The target is the copper chaperone PCu(A)C from Ahrensia marina.

Target sequence: MSVAEDMIQSGRVQVQSSWARASVGTMRPTAAYMTLQNTGDQPIVVSAIESEISGKISMHQTVVNAEGISTMRPLKSIDLAPGEKFEFAPGNHHIMIMELKKALVKDKKFSLKLVFEDKSEKIVEVPVLGMGARSLGEK

Starting nanobody, numbered sequentially along the chain: QVQLQESGGGLVQPGGSLRLSCAASGSISSAVAVGWYRQAPGKQREPVAISFSSGSTWYAEPVKGRFTISRDNAQNKVYLQMNSLKPEDTAVYYCWLRQRIPYEDSWGQGTQVTVSS

The two are predicted to dock like this:
Amino acid sequence: MSVAEDMIQSGRVQVQSSWARASVGTMRPTAAYMTLQNTGDQPIVVSAIESEISGKISMHQTVVNAEGISTMRPLKSIDLAPGEKFEFAPGNHHIMIMELKKALVKDKKFSLKLVFEDKSEKIVEVPVLGMGARSLGEK
Amino acid sequence: QVQLQESGGGLVQPGGSLRLSCAASGSISSAVAVGWYRQAPGKQREPVAISFSSGSTWYAEPVKGRFTISRDNAQNKVYLQMNSLKPEDTAVYYCWLRQRIPYEDSWGQGTQVTVSS
Repeated sequence: MSVAEDMIQSGRVQVQSSWARASVGTMRPTAAYMTLQNTGDQPIVVSAIESEISGKISMHQTVVNAEGISTMRPLKSIDLAPGEKFEFAPGNHHIMIMELKKALVKDKKFSLKLVFEDKSEKIVEVPVLGMGARSLGEK
Repeated sequence: QVQLQESGGGLVQPGGSLRLSCAASGSISSAVAVGWYRQAPGKQREPVAISFSSGSTWYAEPVKGRFTISRDNAQNKVYLQMNSLKPEDTAVYYCWLRQRIPYEDSWGQGTQVTVSS
């Protein structure tokens, strides 16, 4: 990693295991997943996720009540401590993709843009898997 | 929400040692991370030492080799052993815990560490 990349937040993040579910047309939301790791020695903040293929993208966390029932709540941002990994995964946290401009088709890919607090950006290529996929490597 | 209580701060001469302790009201083994931040007068709170649930640790560059974070998962305690203390280590030290679900932080009230010649 270059010295210039160490100075901006996007240069301190590593993205692994990105994927998304195929959509049912454009009218229903779908979800994307990835693992983020802060590889630097300073905090980073992901303030938004954007894409040319969608009018609205939001991050959501799982919240479990005392009875073990899961619900989803929005995340406005994700603060990663130095060395921290944050996982978007089914049953955990989601990137919700809404207002699609075109369908997400299995075996194609699209781009997500991570936007950081310091205004830096990172483009993530995201393969599209089947509508029922639960992990990278499934149908 | 997990509650955190620090102890062990105080006044110490340069070169001295202190051990900070943090008692958590809940499980630290299920958290994403536990650790210590500090805030010196006129500065932003900054991370000092972090212990991740994976077993890995992280230390801020100014404290590497001098500070050691440890934990007791059975007793839900987090420790910071601070050796070779310097005046620039003077700060309020905060115990910190990050939950996985919900993804939230908990903070202690802070304990003052003063290193003065």

Every structure and outcome described here was computed, and none was measured.

Trial 1 made the changes Val32Arg in CDR1 and Asp105Asn in CDR3, and the variant was predicted to bind far better than the starting design. Val32 had only packed on the target's Glu84; arginine kept that contact and also hydrogen-bonded to the backbone of Lys85. Asn105 grazed the target's Asp79, where Asp105 had made no steady contact, and the binder's Trp96 gained packing on Ala81. Adding positive charge and removing negative charge plausibly suited this acidic patch, although the two effects could not be separated. This variant became the reference.

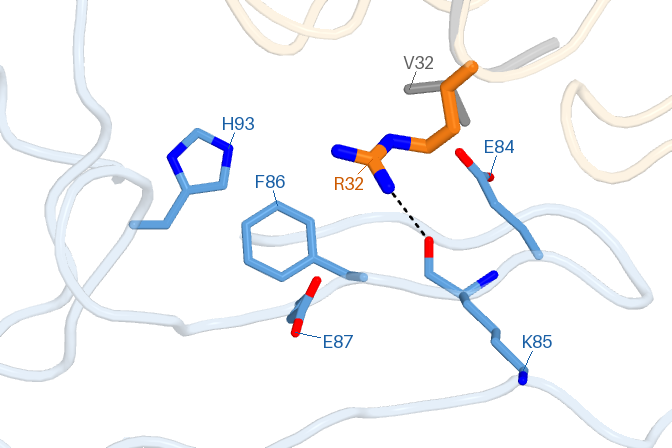
Val32Arg beside target Glu84, Lys85 and Phe86, with the old side chain in gray, the new one in orange and target residues in blue. Throughout, dashed lines are the polar contacts of just the one model drawn; the text goes by what most predictions agree on, which may be fewer bonds.

In trial 2, the binder carrying Phe52Trp in CDR2 and Asn105Asp showed a large loss of predicted affinity against the reference. Phe52 had lain on the target's Gly83 and Glu84, but the variant could not be placed with confidence. A bulkier ring and an acid restored near the target's Asp79 were both possible causes. Neither change was kept.

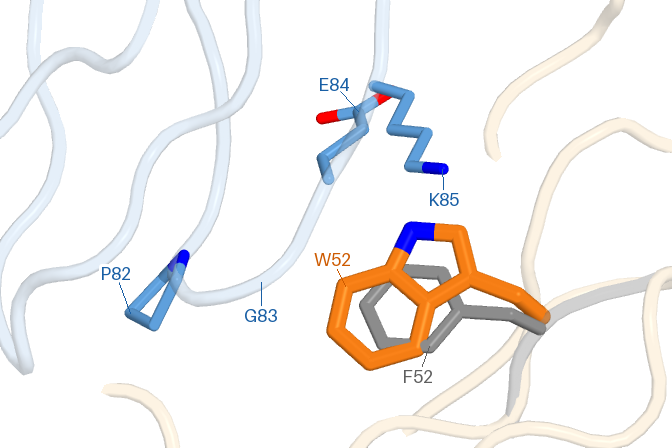
Phe52Trp near target Pro82, Gly83 and Glu84, with the variant laid onto the reference pose.

Trial 3 introduced Ser54Asp in CDR2, and predicted binding improved over the reference. Neither serine nor aspartate touched the target steadily, so the contacts did not explain the gain. Asp54 was carried forward in the new reference.

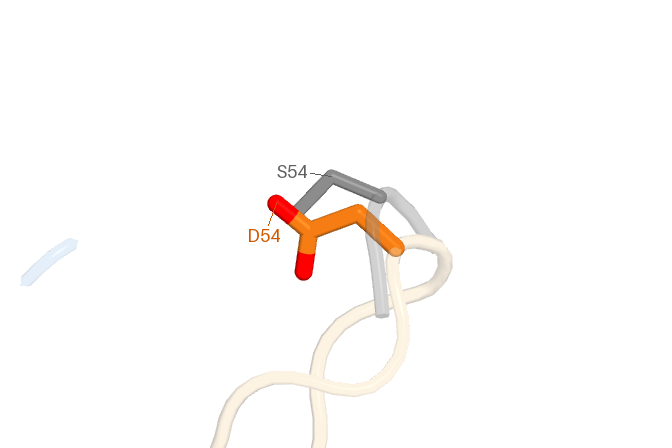
Ser54Asp, with no target residue close enough to be drawn.

In trial 4, Tyr103Gly and Asn105Glu, both in CDR3, left the binder's modelled hold far looser than the reference's. Tyr103 had packed on the target's Ile78 and Phe86 and hydrogen-bonded to Gln61, Glu84 and the backbone of Asp79. Neither new residue made a steady contact, and the pose shifted: the binder's Arg32 left the backbone of Lys85 for that of Asp79, and its Pro47 lost packing on Pro43. Removing so well connected a ring probably unseated the loop, though the added acid may also have contributed. The reference stayed.

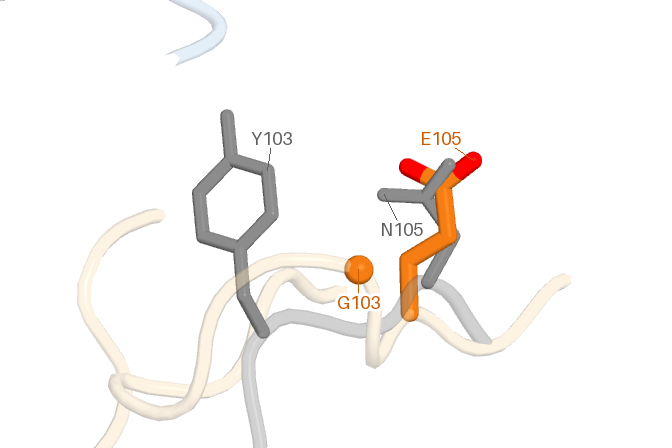
Tyr103Gly and Asn105Glu, with the old binder laid onto the new pose and no target residue near enough to be drawn.

Trial 5 tested Thr57Pro in CDR2, and the variant was expected to bind about as well as the reference. Neither residue had a steady contact with the target, and the backbone apparently tolerated proline's constraint. The change was not retained.

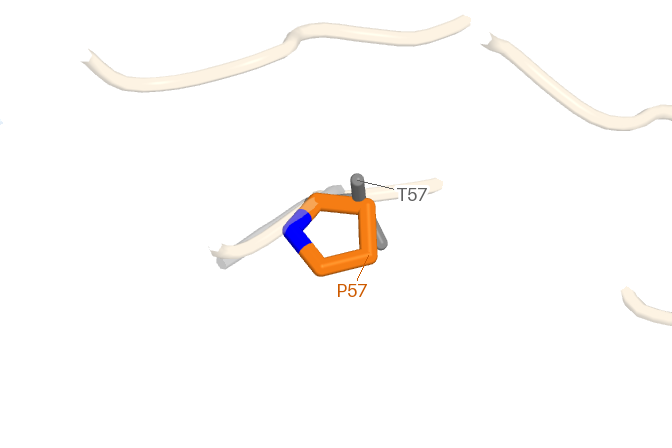
Thr57Pro, with no target residue close enough to be drawn.

In trial 6, the binder with Trp58Leu in CDR2 and Tyr103Arg lost predicted affinity relative to the reference. Trp58 had packed on the target's Asp41 and Pro82 and hydrogen-bonded to Asp41; the smaller leucine reached only Pro82. Arg103 kept much of tyrosine's network and formed a salt bridge with the target's Glu84, but lost Ile78, while the binder's Arg32 stopped packing on Glu84. The new charge pair seemingly did not make up for the two lost aromatic surfaces, and both changes were dropped.

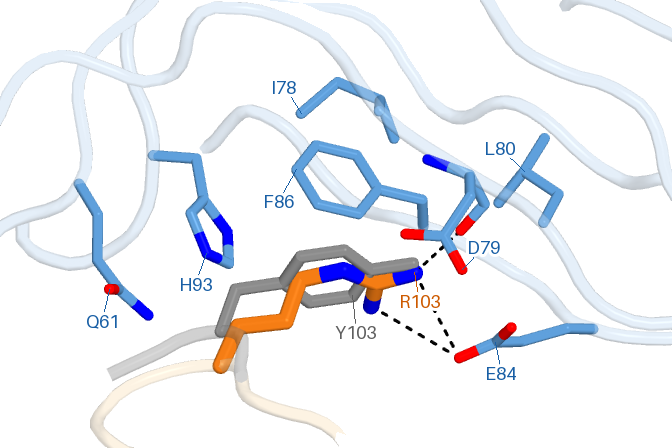
Tyr103Arg among target Gln61, Ile78, Asp79, Glu84 and Phe86.

Trial 7 paired Gln99Gly with Arg100Ser in CDR3, and computed binding improved over the reference. Position 99 made no steady contact before or after. Arg100 had only brushed the target's His93, whereas Ser100 hydrogen-bonded through its backbone to Gln61. The binder's Arg32 traded packing on Glu84 for a salt bridge, and its Glu104 lost one with the target's Arg73.

The loop also sat differently. Pro102 now occupied the target's Ile78 and Phe86, and Tyr103 lay along Leu75, Lys76 and Ser77. Smaller residues and glycine's flexibility may have allowed this rearrangement, but neither change was tested alone. Both entered the reference.

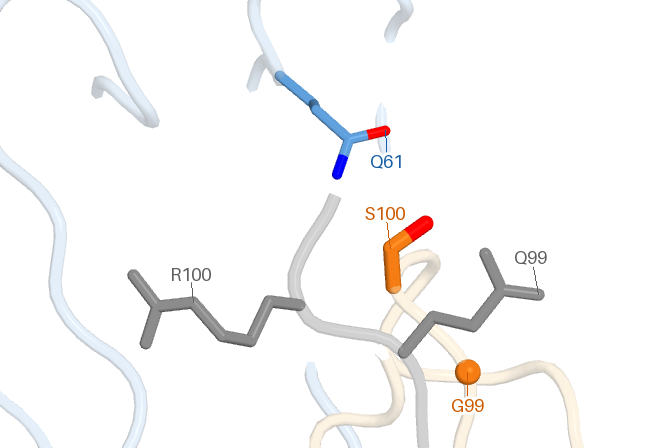
Arg100Ser and Gln99Gly beside target Gln61.

In trial 8, Phe52Val alone left the predicted grip on the target far looser than the reference's. The ring's packing on the target's Gly83 and Glu84 gave way to a model with no reliable placement. Glycine exposes a flat stretch of backbone that suits an aromatic face, and a short, branched valine probably could not cover it. Phe52 was retained.

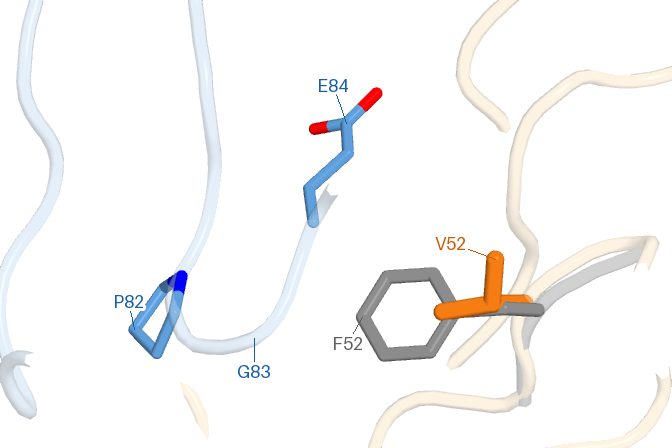
Phe52Val near target Pro82, Gly83 and Glu84, with the variant laid onto the reference pose.

Trial 9 combined Arg32Tyr with Pro102Lys in CDR3, giving a variant predicted to bind worse than the reference. Arg32 had engaged the target's Glu84, Lys85 and Phe86; tyrosine merely grazed Asn92 and His93. Pro102 had packed on the target's Leu75, Ile78 and Phe86 and shared a backbone hydrogen bond with Asp79, whereas Lys102 had only a hydrogen bond from its backbone to Arg73. The binder's Ile101 gained a bond to Gln61, but losing both a charge pair and a hydrophobic anchor probably outweighed it. The reference was unchanged.

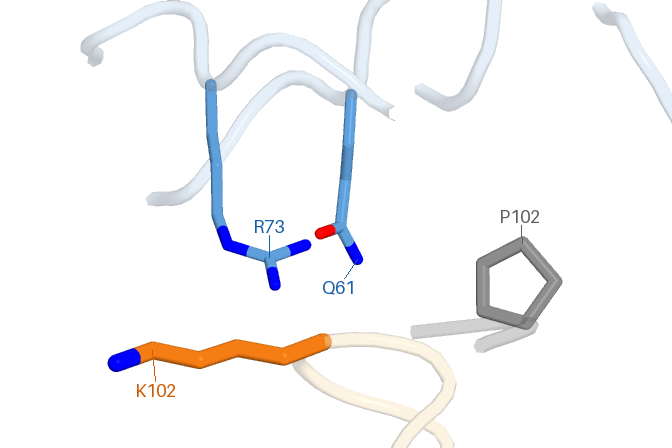
Pro102Lys with target Gln61 and Arg73, the old binder laid onto the new pose.

In trial 10, the binder carrying Phe52Val and Arg98Tyr showed a large drop in computed affinity against the reference. Arg98, in CDR3, had formed a salt bridge with the target's Glu84, hydrogen-bonded to the backbone of Asp79 and packed on both. No dependable pose emerged for the variant. A neutral ring could not supply that charge, but Phe52Val had already been very costly alone, so the effect of Arg98Tyr remained unknown. Both were discarded.

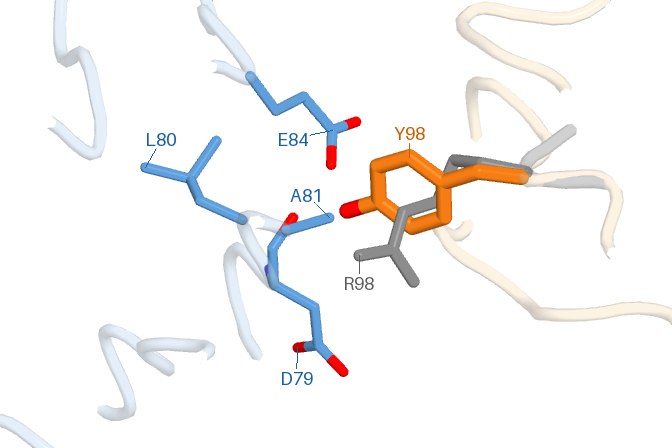
Arg98Tyr near target Asp79, Ala81 and Glu84, with the variant laid onto the reference pose.

Trial 11 made the single change Phe52Tyr, and predicted binding deteriorated relative to the reference. Tyrosine preserved the packing on the target's Gly83 and Glu84 and added hydrogen bonds to the backbones of Pro82 and Glu84, while the binder's Trp58 gained one to Asp41. These contacts did not account for the loss; perhaps burying the hydroxyl cost more than its bonds returned. The reference kept phenylalanine.

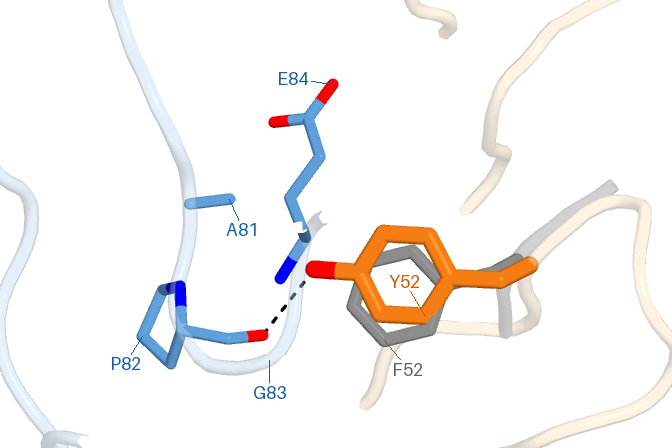
Phe52Tyr against target Pro82, Gly83 and Glu84.

In trial 12, Phe52Trp together with Tyr103Asp made the modelled hold much weaker than the reference's. Trp52 still packed on the target's Gly83 and Glu84, so the larger ring could be accommodated. Asp103 formed a salt bridge with the target's Arg73 but gave up tyrosine's packing along Leu75, Lys76 and Ser77. An exposed charge pair was probably a poor substitute for that surface, though Trp52 may have shared the blame. Neither change was adopted.

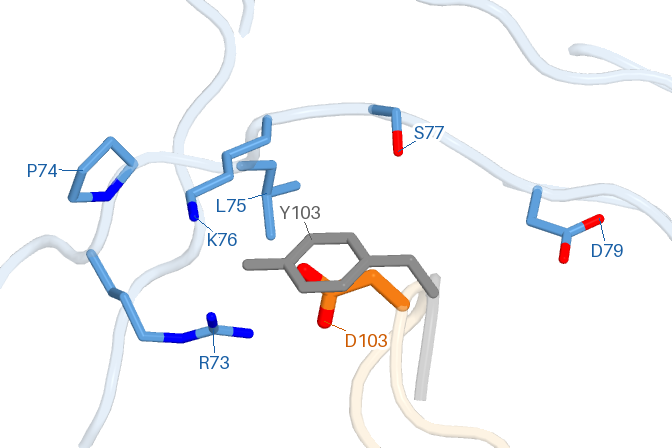
Tyr103Asp near target Arg73, Leu75, Lys76 and Ser77.

Trial 13 paired Phe52Ile with Tyr103Asp, and the variant was predicted to bind far worse than the reference. Isoleucine maintained contact with the target's Gly83 and Glu84, and the binder's Ala33 gained packing on Glu84. Asp103 lost tyrosine's packing and only skimmed the target's Ser77 and Asp79, the latter a like charge. The repeated loss cast suspicion on Asp103, but both of its trials had also replaced Phe52. The reference stood.

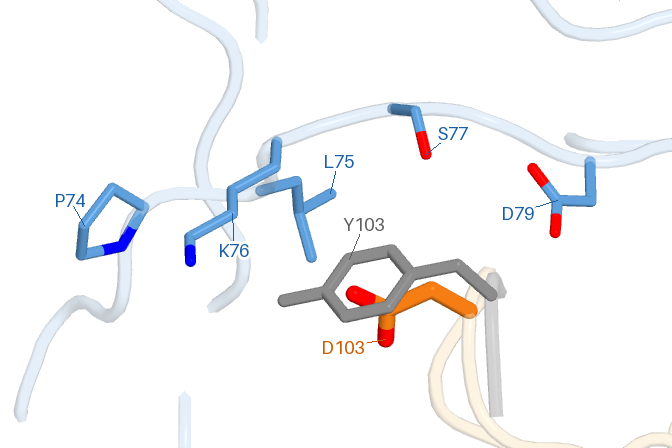
Tyr103Asp near target Leu75, Lys76, Ser77 and Asp79.

In trial 14, the binder with Phe52Gly showed a steep fall in expected affinity from the reference. It adopted a different pose, in which Gly52 had left the target's Gly83 and Glu84 and lay faintly against Val3 and Ala4. This suggested that the side chain at 52 helped to fix the binder's whole placement. The change was not kept.

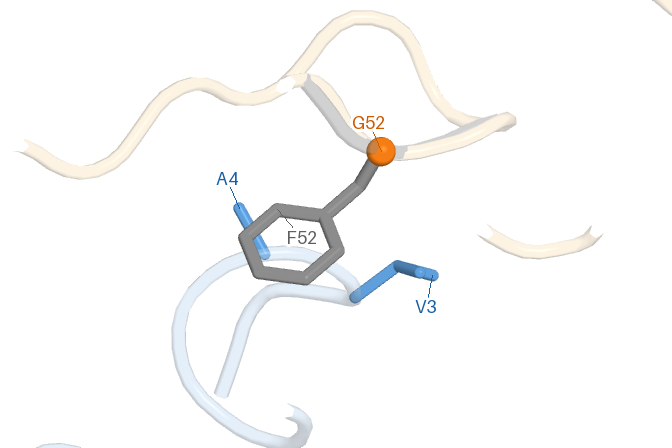
Phe52Gly with target Val3 and Ala4, the old binder laid onto the new pose.

Trial 15 combined Arg32Tyr with Ile50Met in CDR2, and computed binding deteriorated sharply against the reference. Ile50 had only lightly touched the target's Ala81 and Pro82, and the variant could not be positioned reliably. Losing Arg32's salt bridge with the target's Glu84 was a likely cost, and a longer, more flexible methionine may have disturbed the neighbouring packing. Neither change went forward.

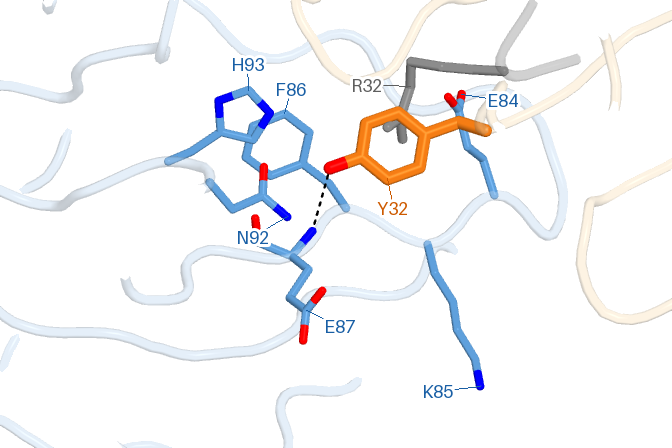
Arg32Tyr near target Glu84, Lys85, Phe86, Asn92 and His93.

In trial 16, Phe52Tyr and Trp58Tyr left the predicted hold looser than the reference's. Tyr52 again added hydrogen bonds to the target's Pro82 and Glu84 backbones, and packed on Pro82 as well as Gly83 and Glu84. Tyr58 kept tryptophan's packing on the target's Asp41 and Pro82 and bonded to the Asp41 backbone, while the binder's Trp96 lost contact with Ala81. Phe52Tyr had been unfavorable alone, so Tyr58 could not be judged separately. The reference remained.

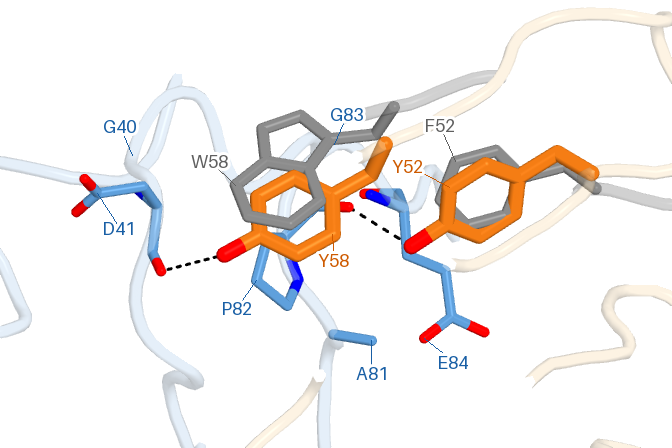
Phe52Tyr and Trp58Tyr near target Asp41, Pro82, Gly83 and Glu84.

The best design was the one from trial 7, carrying Val32Arg, Ser54Asp, Gln99Gly, Arg100Ser and Asp105Asn. Its interface was modelled with confidence, and it was predicted to bind far better than the starting nanobody.

Final sequence: QVQLQESGGGLVQPGGSLRLSCAASGSISSARAVGWYRQAPGKQREPVAISFSDGSTWYAEPVKGRFTISRDNAQNKVYLQMNSLKPEDTAVYYCWLRGSIPYENSWGQGTQVTVSS

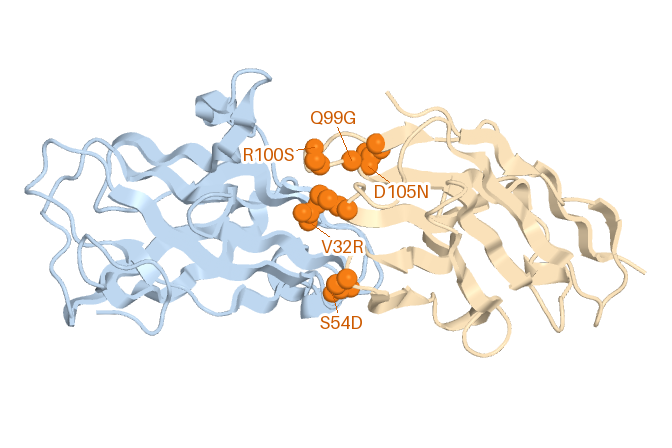
The final complex, with the target in pale blue, the binder in pale orange and side chains that differ from the start as orange spheres.

The predictions favored a binder that covered the target from Leu75 to Phe86, meeting its acids with positive charge and its nonpolar surfaces with rings. Arginines at binder positions 32 and 98 both paired with the target's Glu84 and bonded to the backbone on either side. Phenylalanine at 52, lying on the target's Gly83 and Glu84, had the clearest support, since tyrosine, valine and glycine each fared worse as single changes. The binder's Trp58, framework Pro47 and Trp96 covered the target's Asp41, Pro82 and Ala81.

In CDR3, the models favored small residues at 99 and 100, proline at 102 against the target's Leu75, Ile78 and Phe86, tyrosine at 103 along Leu75 to Ser77, and neutral asparagine at 105, although all of this evidence came from paired changes. Aspartate at 54 helped without a visible contact. The predictions argued against replacing Phe52 or Arg32, placing acids at 103 or 105 near the target's Asp79, and giving up ring packing for an extra hydrogen bond or salt bridge.